Reshaping a nanobody against a Pseudomonas cupin

The target was a cupin domain-containing protein from Pseudomonas, or possibly one domain of it. The site combined beta strands with neighboring loops and offered a mixture of nonpolar side chains, acidic groups and exposed backbone.

This was the target sequence: MSSLDISTFANKLPAAWESRVISRVGSAAIKILRMDGQALPEEVHGYTEVLLVLDGVLHLESEGRALAIGAGELFEARPGVPHRVLPGSQGTLLIIDQD

The binder was a nanobody, which began as: QVQLVESGGGLVQAGGSLRLSCAASGFTISGYRTGWYRQAPGKEREFVAAIYPLSGSTYYADSVKGRFTISRDNAKNTVYLQMNSLKPEDTAVYYCAVNKSAMGSIDSKGSYWGQGTQVTVSS

In silico complex, binder last:
């Protein structure tokens, strides 16, 4: 099937903050996850990670700043840039990074 | 080196209980999102339960809610799955898996899996 109802797919995921790969383009993976308001540990990667909000809001701390990323917006975590999910995030998150 | 070793599986009658252990070495398990998954013959691997690295919040598949409990003992570097009121449909190989990223995917290259432990529930 070449199309996917992402909202339905995300609602059927068994756990928040556990992503699933829905497609791959070259070395990049496209992943979907559901957010549930819990904070996560700080992460930093040696590769670029794109966090695109499909619905709801992602509350993120990066470089000492609290950011609110709303639907239709994205955050790009460049290599070496720490980021942390803050409490209160809700909705559906699309992740693009290397797999 | 990251290593996960599951144990505690076996044969049990329906209605019985088992406790699975996932012992971690080479890393501190409390810093990882740890999940239990199971796979019956001819079926896809399915999610059972997970525990968050920071909050310790837990999640369960609908099929096991109220019967299974995931927990973590940081002093023993071990995650447990207490399985009560077991049913024949719980028969599967049970795997634990971790991802260093709390947003990591079990089907990505960044996840680590144990070898699995067999649970068989007889009617």
């Amino acid at each position: 099937m070449s199309s996917l109802d992402i909202s339905t797919f995300a609602n059927k995921l068994p756990a928040a903050w556990e992503s699933r790969v829905i497609s791959r383009v070259g070395s990049a993976a496209i992943k979907i996850l559901r957010m549930d308001g819990q904070a996560l540990p700080e992460e930093v990667h040696g590769y670029t990670e794109v966090l695109l909000v499909l619905d709801g809001v992602l509350h993120l701390e990066s470089e000492g700043r609290a950011l609110a990323i709303g639907a239709g917006e994205l955050f790009e975590a460049r290599p070496g840039v720490p980021h942390r999910v803050l409490p209160g995030s809700q909705g559906t998150l699309l992740i693009i990074d290397q797999d | 080196q990251v290593q996960l070793v599951e144990s505690g599986g076996g044969l049990v009658q329906a209605g019985g209980s088992l406790r699975l252990s996932c012992a971690a070495s080479g890393f501190t398990i409390s810093g990882y999102r740890t999940g239990w998954y199971r796979q019956a013959p001819g079926k896809e691997r399915e999610f059972v339960a997970a525990i968050y690295p920071l909050s310790g919040s837990t999640y369960y598949a609908d099929s096991v809610k109220g019967r299974f409990t995931i927990s973590r003992d940081n002093a023993k570097n071990t995650v447990y799955l207490q399985m009560n009121s077991l049913k024949p449909e719980d028969t599967a190989v049970y795997y634990c898996a971790v991802n260093k990223s709390a947003m990591g995917s079990i089907d990505s290259k960044g996840s680590y899996w144990g070898q699995g432990t067999q649970v068989t529930v007889s009617s």

All the structures and changes in binding came from computation, and none was measured. Residues are numbered sequentially along each chain, without an antibody numbering scheme.

At the outset, the binder's CDR1 reached target E18, CDR2 lay against the target loops around A16 and Q38, and CDR3 placed M103 among nonpolar side chains before running past target S19 and V21. Each design made replacements in the parent sequence, meaning the best binder up to that point.

With R33K+Y59I, in CDR1 and CDR2, the modelled complex seemed about as tightly bound as before. Lysine kept the salt bridge to target E18 but gave up arginine's packing and its hydrogen bond to the backbone of target A16. Isoleucine touched target W17, whereas tyrosine had rested on A15 and A16 and hydrogen-bonded to D36 and Q38. New contacts from binder D62 to target P14 and R34 may have offset the losses. The parent sequence stayed as it was.

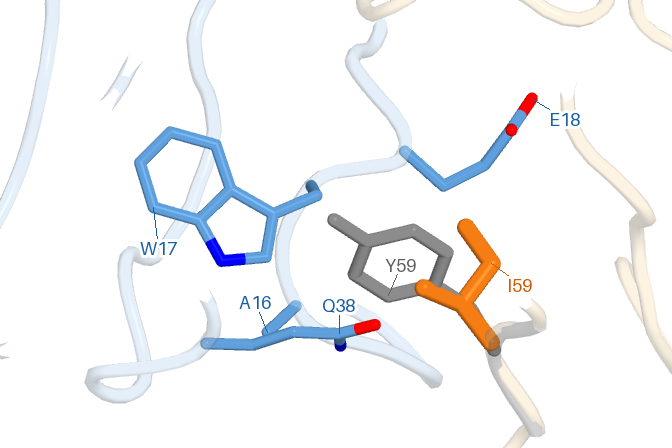
Y59I near target A16, W17, E18 and Q38, with the old binder laid onto the new pose; in close-ups the old side chain is gray, the new one orange and the target's residues blue. These views use one predicted model apiece and draw its polar contacts as dashes; the text counts only contacts that most of the models share.

As for P53A, in CDR2, predicted binding suffered. The proline had rested against target P41, and the alanine variant could not be placed reliably on the target. Proline probably helped both by offering its ring and by restraining the loop.

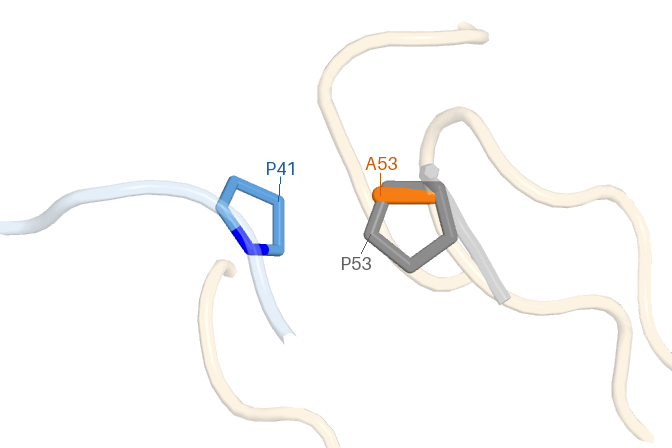
P53A beside target P41, with the variant laid onto the earlier design's pose.

With S105R in CDR3, the binder was predicted to fall far short of the parent sequence. Serine had fitted closely against target S19, with hydrogen bonds involving both backbones. With arginine, no dependable arrangement emerged, perhaps because so close an approach left little room for a long, charged side chain.

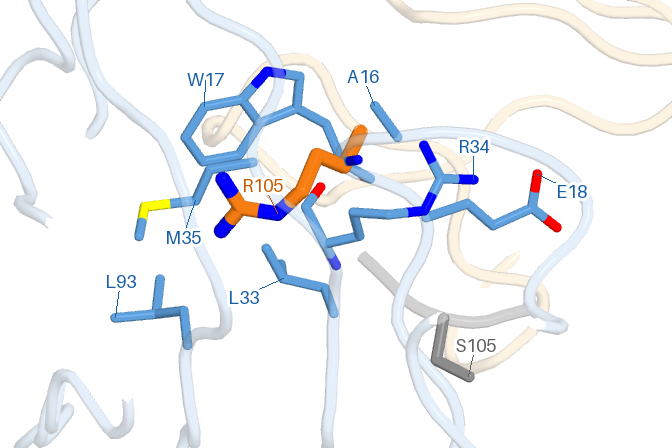
S105R laid onto the earlier design's pose, with target residues including W17, E18, L33 and M35.

With Y59M+M103T, the computed affinity for the target rose, and this design became the parent sequence. In CDR2, methionine still lay on target A15 and A16, without tyrosine's hydrogen bonds. In CDR3, threonine kept contact with target W17 and L33 but gave up methionine's reach to L40, L51, V85 and I95. Next door, binder G104 gained backbone hydrogen bonds with target W17 and S19. A shorter side chain may have let the loop settle against the target's backbone, though this pair alone could not assign the credit.

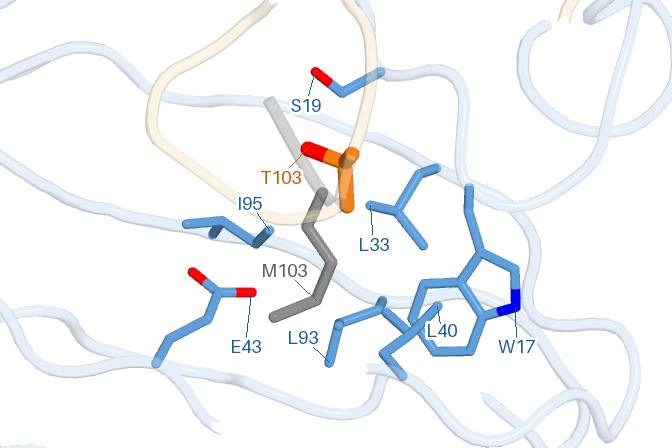
M103T among target W17, S19, L33, L40, E43, L93 and I95.

Next came G31S+N99F, probably a worse binder according to the prediction. Neither position, one in CDR1 and one in CDR3, touched the target consistently before or after. Elsewhere, binder D107 lost its salt bridge and packing with target R20 and its hydrogen bond to the backbone of V21. That suggested an indirect effect on loop shape, from either replacement or both.

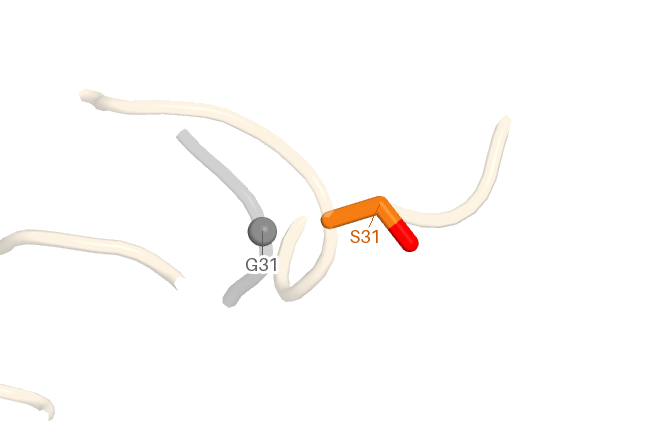
G31S, with no target residue close enough to be drawn.

With T103M+S108G, both in CDR3, the modelled complex seemed more loosely bound. Restoring methionine added contact with target L40 to those with W17 and L33, while glycine removed serine's hydrogen bond to target D99. The extra nonpolar contact was not enough to improve the pair, and the cost could have come from methionine's bulk, the missing bond or glycine's flexibility.

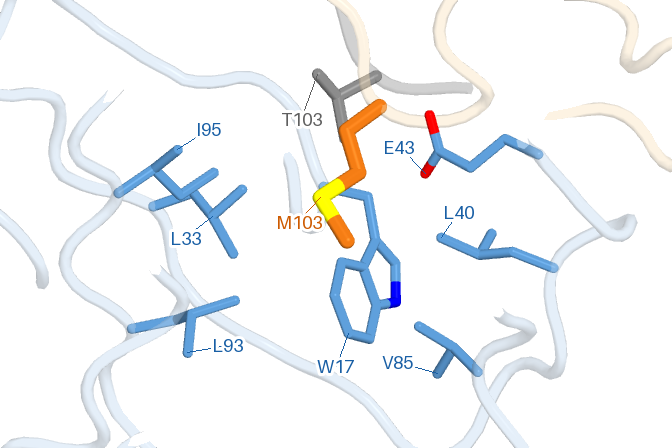
T103M among target W17, L33, L40, E43, V85, L93 and I95.

In the case of R33G+S105D, predicted binding suffered badly, and the complex had no trustworthy geometry. Glycine removed the CDR1 side chain that formed a salt bridge with target E18. Aspartate put a negative charge where the CDR3 serine had hydrogen-bonded to target S19. Both moved the binder's charge in a direction likely to be unwelcome near a glutamate.

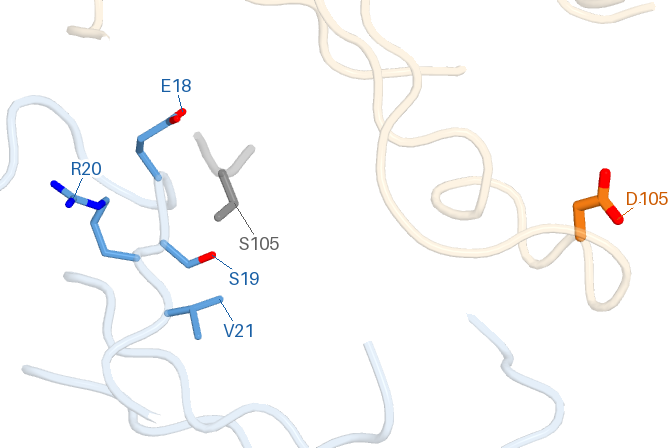
S105D laid onto the earlier design's pose, beside target E18, S19, R20 and V21.

With K109P in place in CDR3, the binder was expected to underperform the parent sequence by a wide margin. Lysine had lain against target R24 and D99, with a backbone hydrogen bond to D99. Removing a positive charge near an arginine might have helped, but the variant found no convincing position. Proline lacks a backbone amide hydrogen and restricts the chain, and either property could have disrupted this stretch.

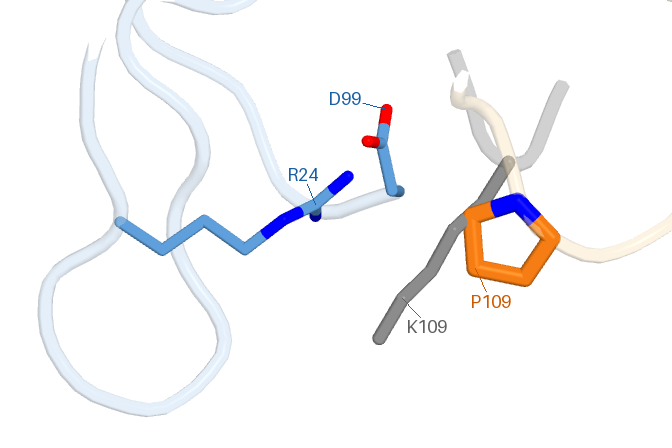
K109P with target R24 and D99.

With N99F+K100L, in CDR3, the predicted affinity rose sharply, and both replacements entered the parent sequence. Neither original residue had a lasting contact with the target. Phenylalanine now lay against target E18, as did binder R33, while leucine made no regular contact. In CDR2, Y52 gained contact with target A16 and lost L40, and binder L54 reached target A39. The ring may have helped enclose the salt bridge to E18. However, N99F had also been part of a losing pair with G31S, so the outcome evidently depended on the accompanying replacement.

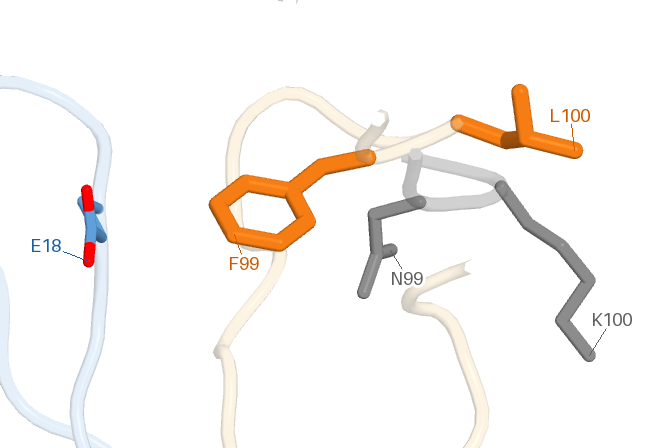
N99F+K100L with target E18.

For R33S+D107E, the prediction was a much worse binder, with no reliable placement on the target. In CDR1, serine could not reproduce arginine's salt bridge to target E18. In CDR3, aspartate had hydrogen-bonded to the backbone of target V21, and glutamate kept the charge but carried it one carbon farther out. Both designs that removed the positive charge at binder position 33 had now fared badly, although each carried a second replacement.

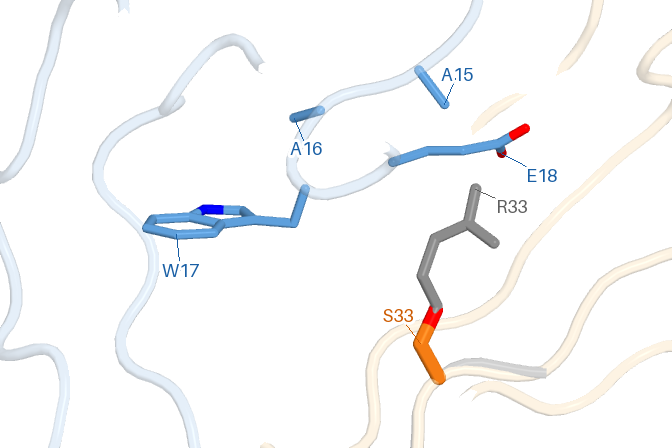
R33S laid onto the earlier design's pose, near target A15, A16, W17 and E18.

With S105N+D107L, in CDR3, the computed complex seemed far more loosely bound. Asparagine still touched and hydrogen-bonded to target S19, but lacked serine's bond to that residue's backbone. Leucine lost aspartate's contacts with target V21 and R24, and binder K109 lost its backbone bond to target D99. This stretch appeared to need short polar side chains able to meet the target's backbone.

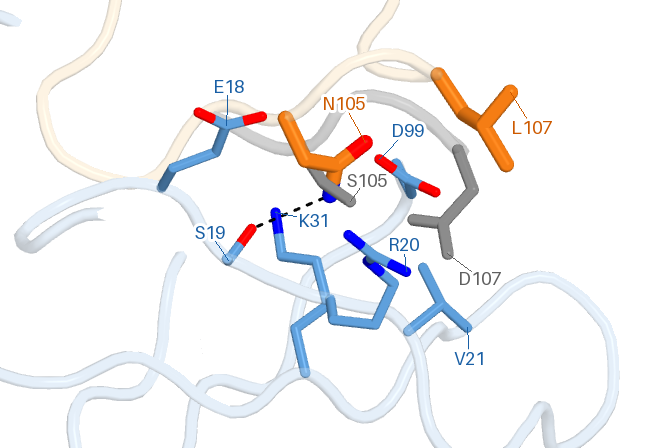
S105N+D107L with target E18, S19, R20, V21, K31 and D99.

When it came to L54R+I106V, modelled binding suffered greatly. The CDR2 leucine had covered target A39, L40 and P41, whereas arginine kept only P41. The CDR3 isoleucine had leaned on target R20, which the smaller valine only grazed. Placing a charge on a nonpolar patch and trimming a packing side chain were both plausible costs.

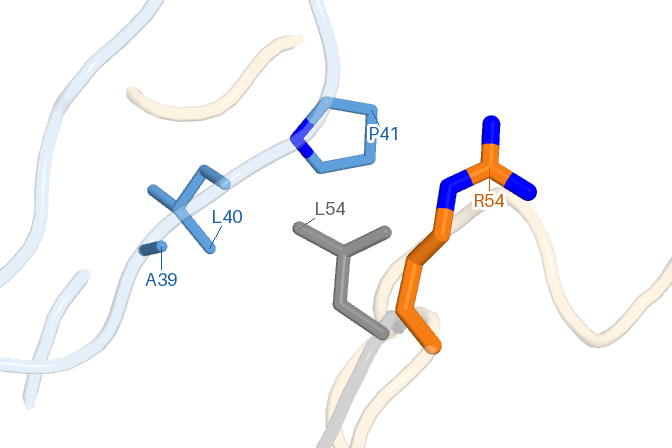
L54R beside target A39, L40 and P41.

With Y52N in CDR2, the binder was predicted to trail the parent sequence. Tyrosine had lain against target A16 and Q38 and hydrogen-bonded to the backbone of A16. Asparagine instead bonded to target Q38 and the backbone of A39, while binder G104 lost its backbone pairing with target S19. The new polar contacts apparently could not make up for the reach and surface of the ring.

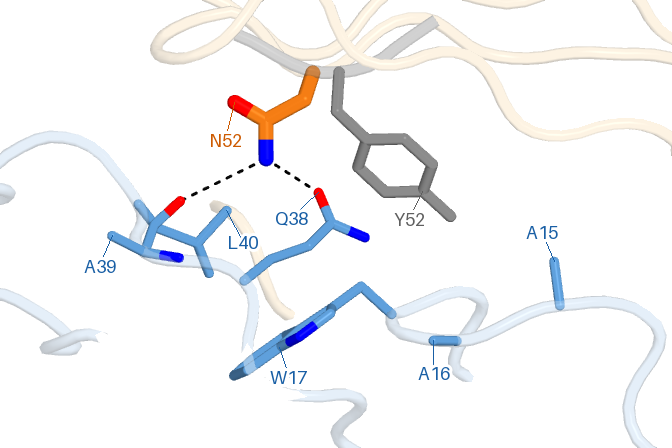
Y52N with target A15, A16, W17, Q38, A39 and L40.

With T103L, the calculated affinity fell. In the current parent sequence, this CDR3 threonine touched target L33 and I95, hydrogen-bonded to E49, and used its backbone to bond with S19 and K31. Leucine added nonpolar contact with target W17 and L51 but lost the bonds to E49 and K31, and binder K109 let go of target D99. As in the methionine comparisons, the pocket seemed to prefer a small residue with a hydroxyl over a larger, oily one, and this time no second replacement clouded the result.

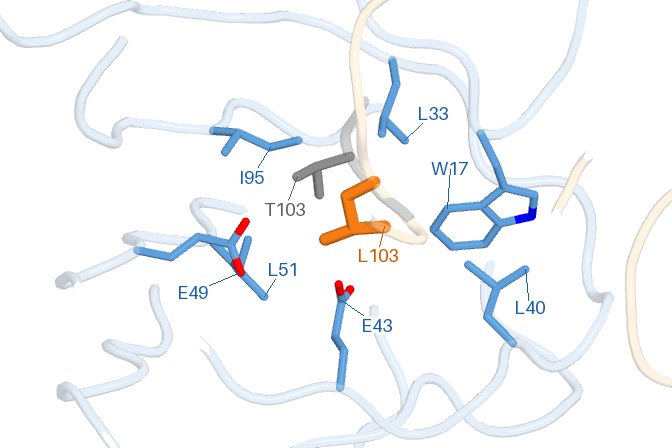
T103L among target W17, L33, L40, E43, E49, L51 and I95.

Then came Y52Q+L54F, in CDR2, predicted to be a far worse binder. Glutamine touched target L40 in place of tyrosine's contacts with A16 and Q38. Phenylalanine merely brushed target P41, where leucine had covered A39 through P41. The binder shifted on the target, and its M59 came away from target A15 and A16. Keeping position 54 nonpolar was thus not enough, at least with the neighboring tyrosine gone.

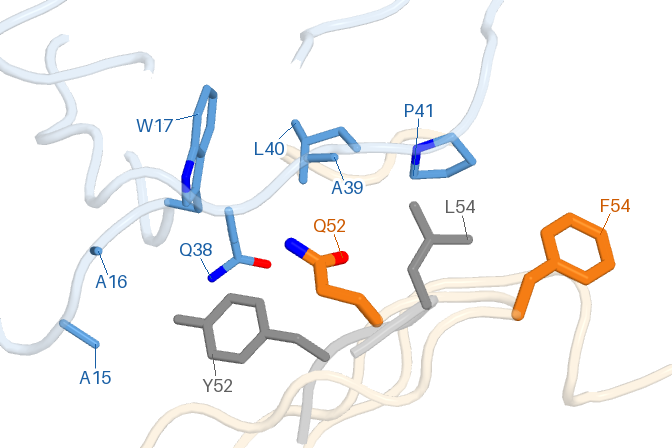
Y52Q+L54F with target A15, A16, W17 and Q38 through P41.

With Y52G, the predicted complex seemed much more loosely bound. Glycine left only a glancing contact with target Q38 and none with A16. The losses spread, as binder L54 left target A39, and binder G104 and K109 lost backbone bonds to target S19 and D99, respectively. Taken with asparagine and glutamine, this suggested that tyrosine helped position the binder by spanning two target loops.

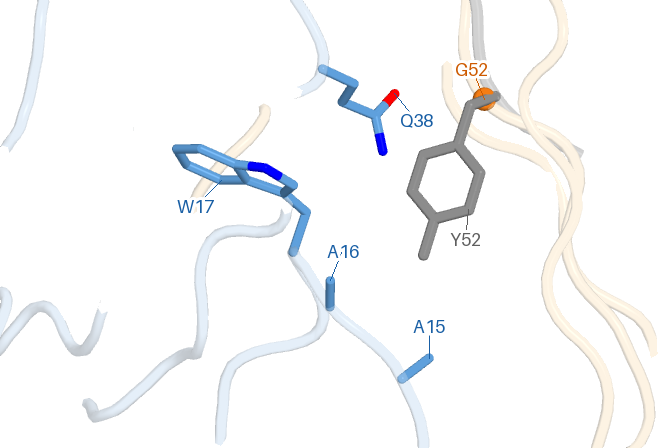
Y52G with target A15, A16, W17 and Q38.

As for S111T, in CDR3, predicted binding improved, and the replacement was kept. Neither serine nor threonine made a persistent contact with the target. Binder S108 gained a hydrogen bond to target D99, binder S105 exchanged its earlier contacts with target S19 for a bond through its own backbone, and binder D107 stopped packing against target V21. The branched side chain may have adjusted the loop, but the contacts did not clearly explain the gain.

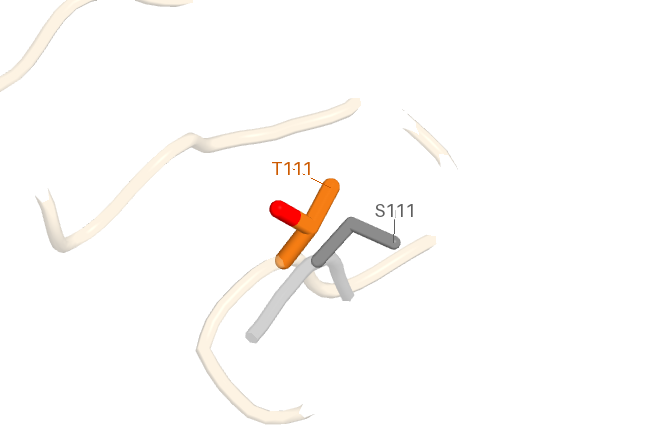
S111T, with no target residue near enough to be drawn.

That design was the best overall. It carried Y59M+N99F+K100L+M103T+S111T, had a confidently modelled interface, and was predicted to bind far better than the starting nanobody.

Its sequence was: QVQLVESGGGLVQAGGSLRLSCAASGFTISGYRTGWYRQAPGKEREFVAAIYPLSGSTMYADSVKGRFTISRDNAKNTVYLQMNSLKPEDTAVYYCAVFLSATGSIDSKGTYWGQGTQVTVSS

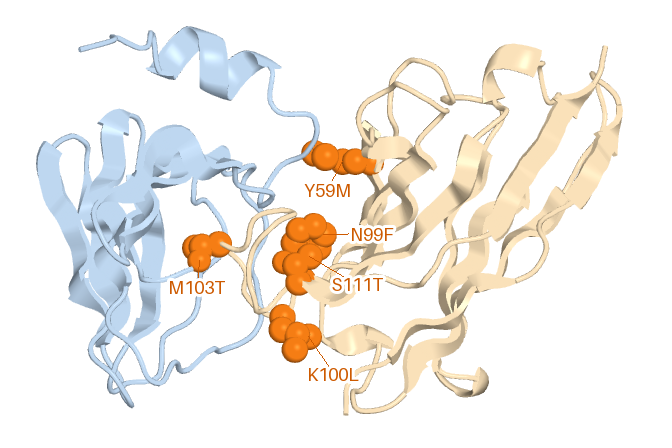
The whole final complex, with the target pale blue, the binder pale orange and the side chains that differ from the start as orange spheres.

So what did this target want from a binder? Around target E18, the predictions favored a positive charge at binder position 33, with arginine retained and lysine tolerated in one pair, alongside the binder's aromatic Y37 and F99. In CDR2 they favored tyrosine at 52 to span target A16 and Q38, and proline at 53 and leucine at 54 against the loop around target P41. Binder position 59 accepted a nonpolar side chain without tyrosine's hydrogen bonds.

In CDR3, the predictions favored small residues and close hydrogen bonding: threonine at 103 to meet target L33, I95 and E49, glycine at 104 and serine at 105 against target S19, and serine at 108 toward target D99. Binder L100 and T111 came with improvements despite having no steady contact, although only T111 was tested alone.

The predictions argued against larger nonpolar residues at binder position 103, arginine at 105, proline at 109, and the loss of Y52 or P53. On the weaker evidence of paired replacements, they also discouraged removing the charge at 33, putting arginine or phenylalanine at 54, making other changes at 105, or replacing D107.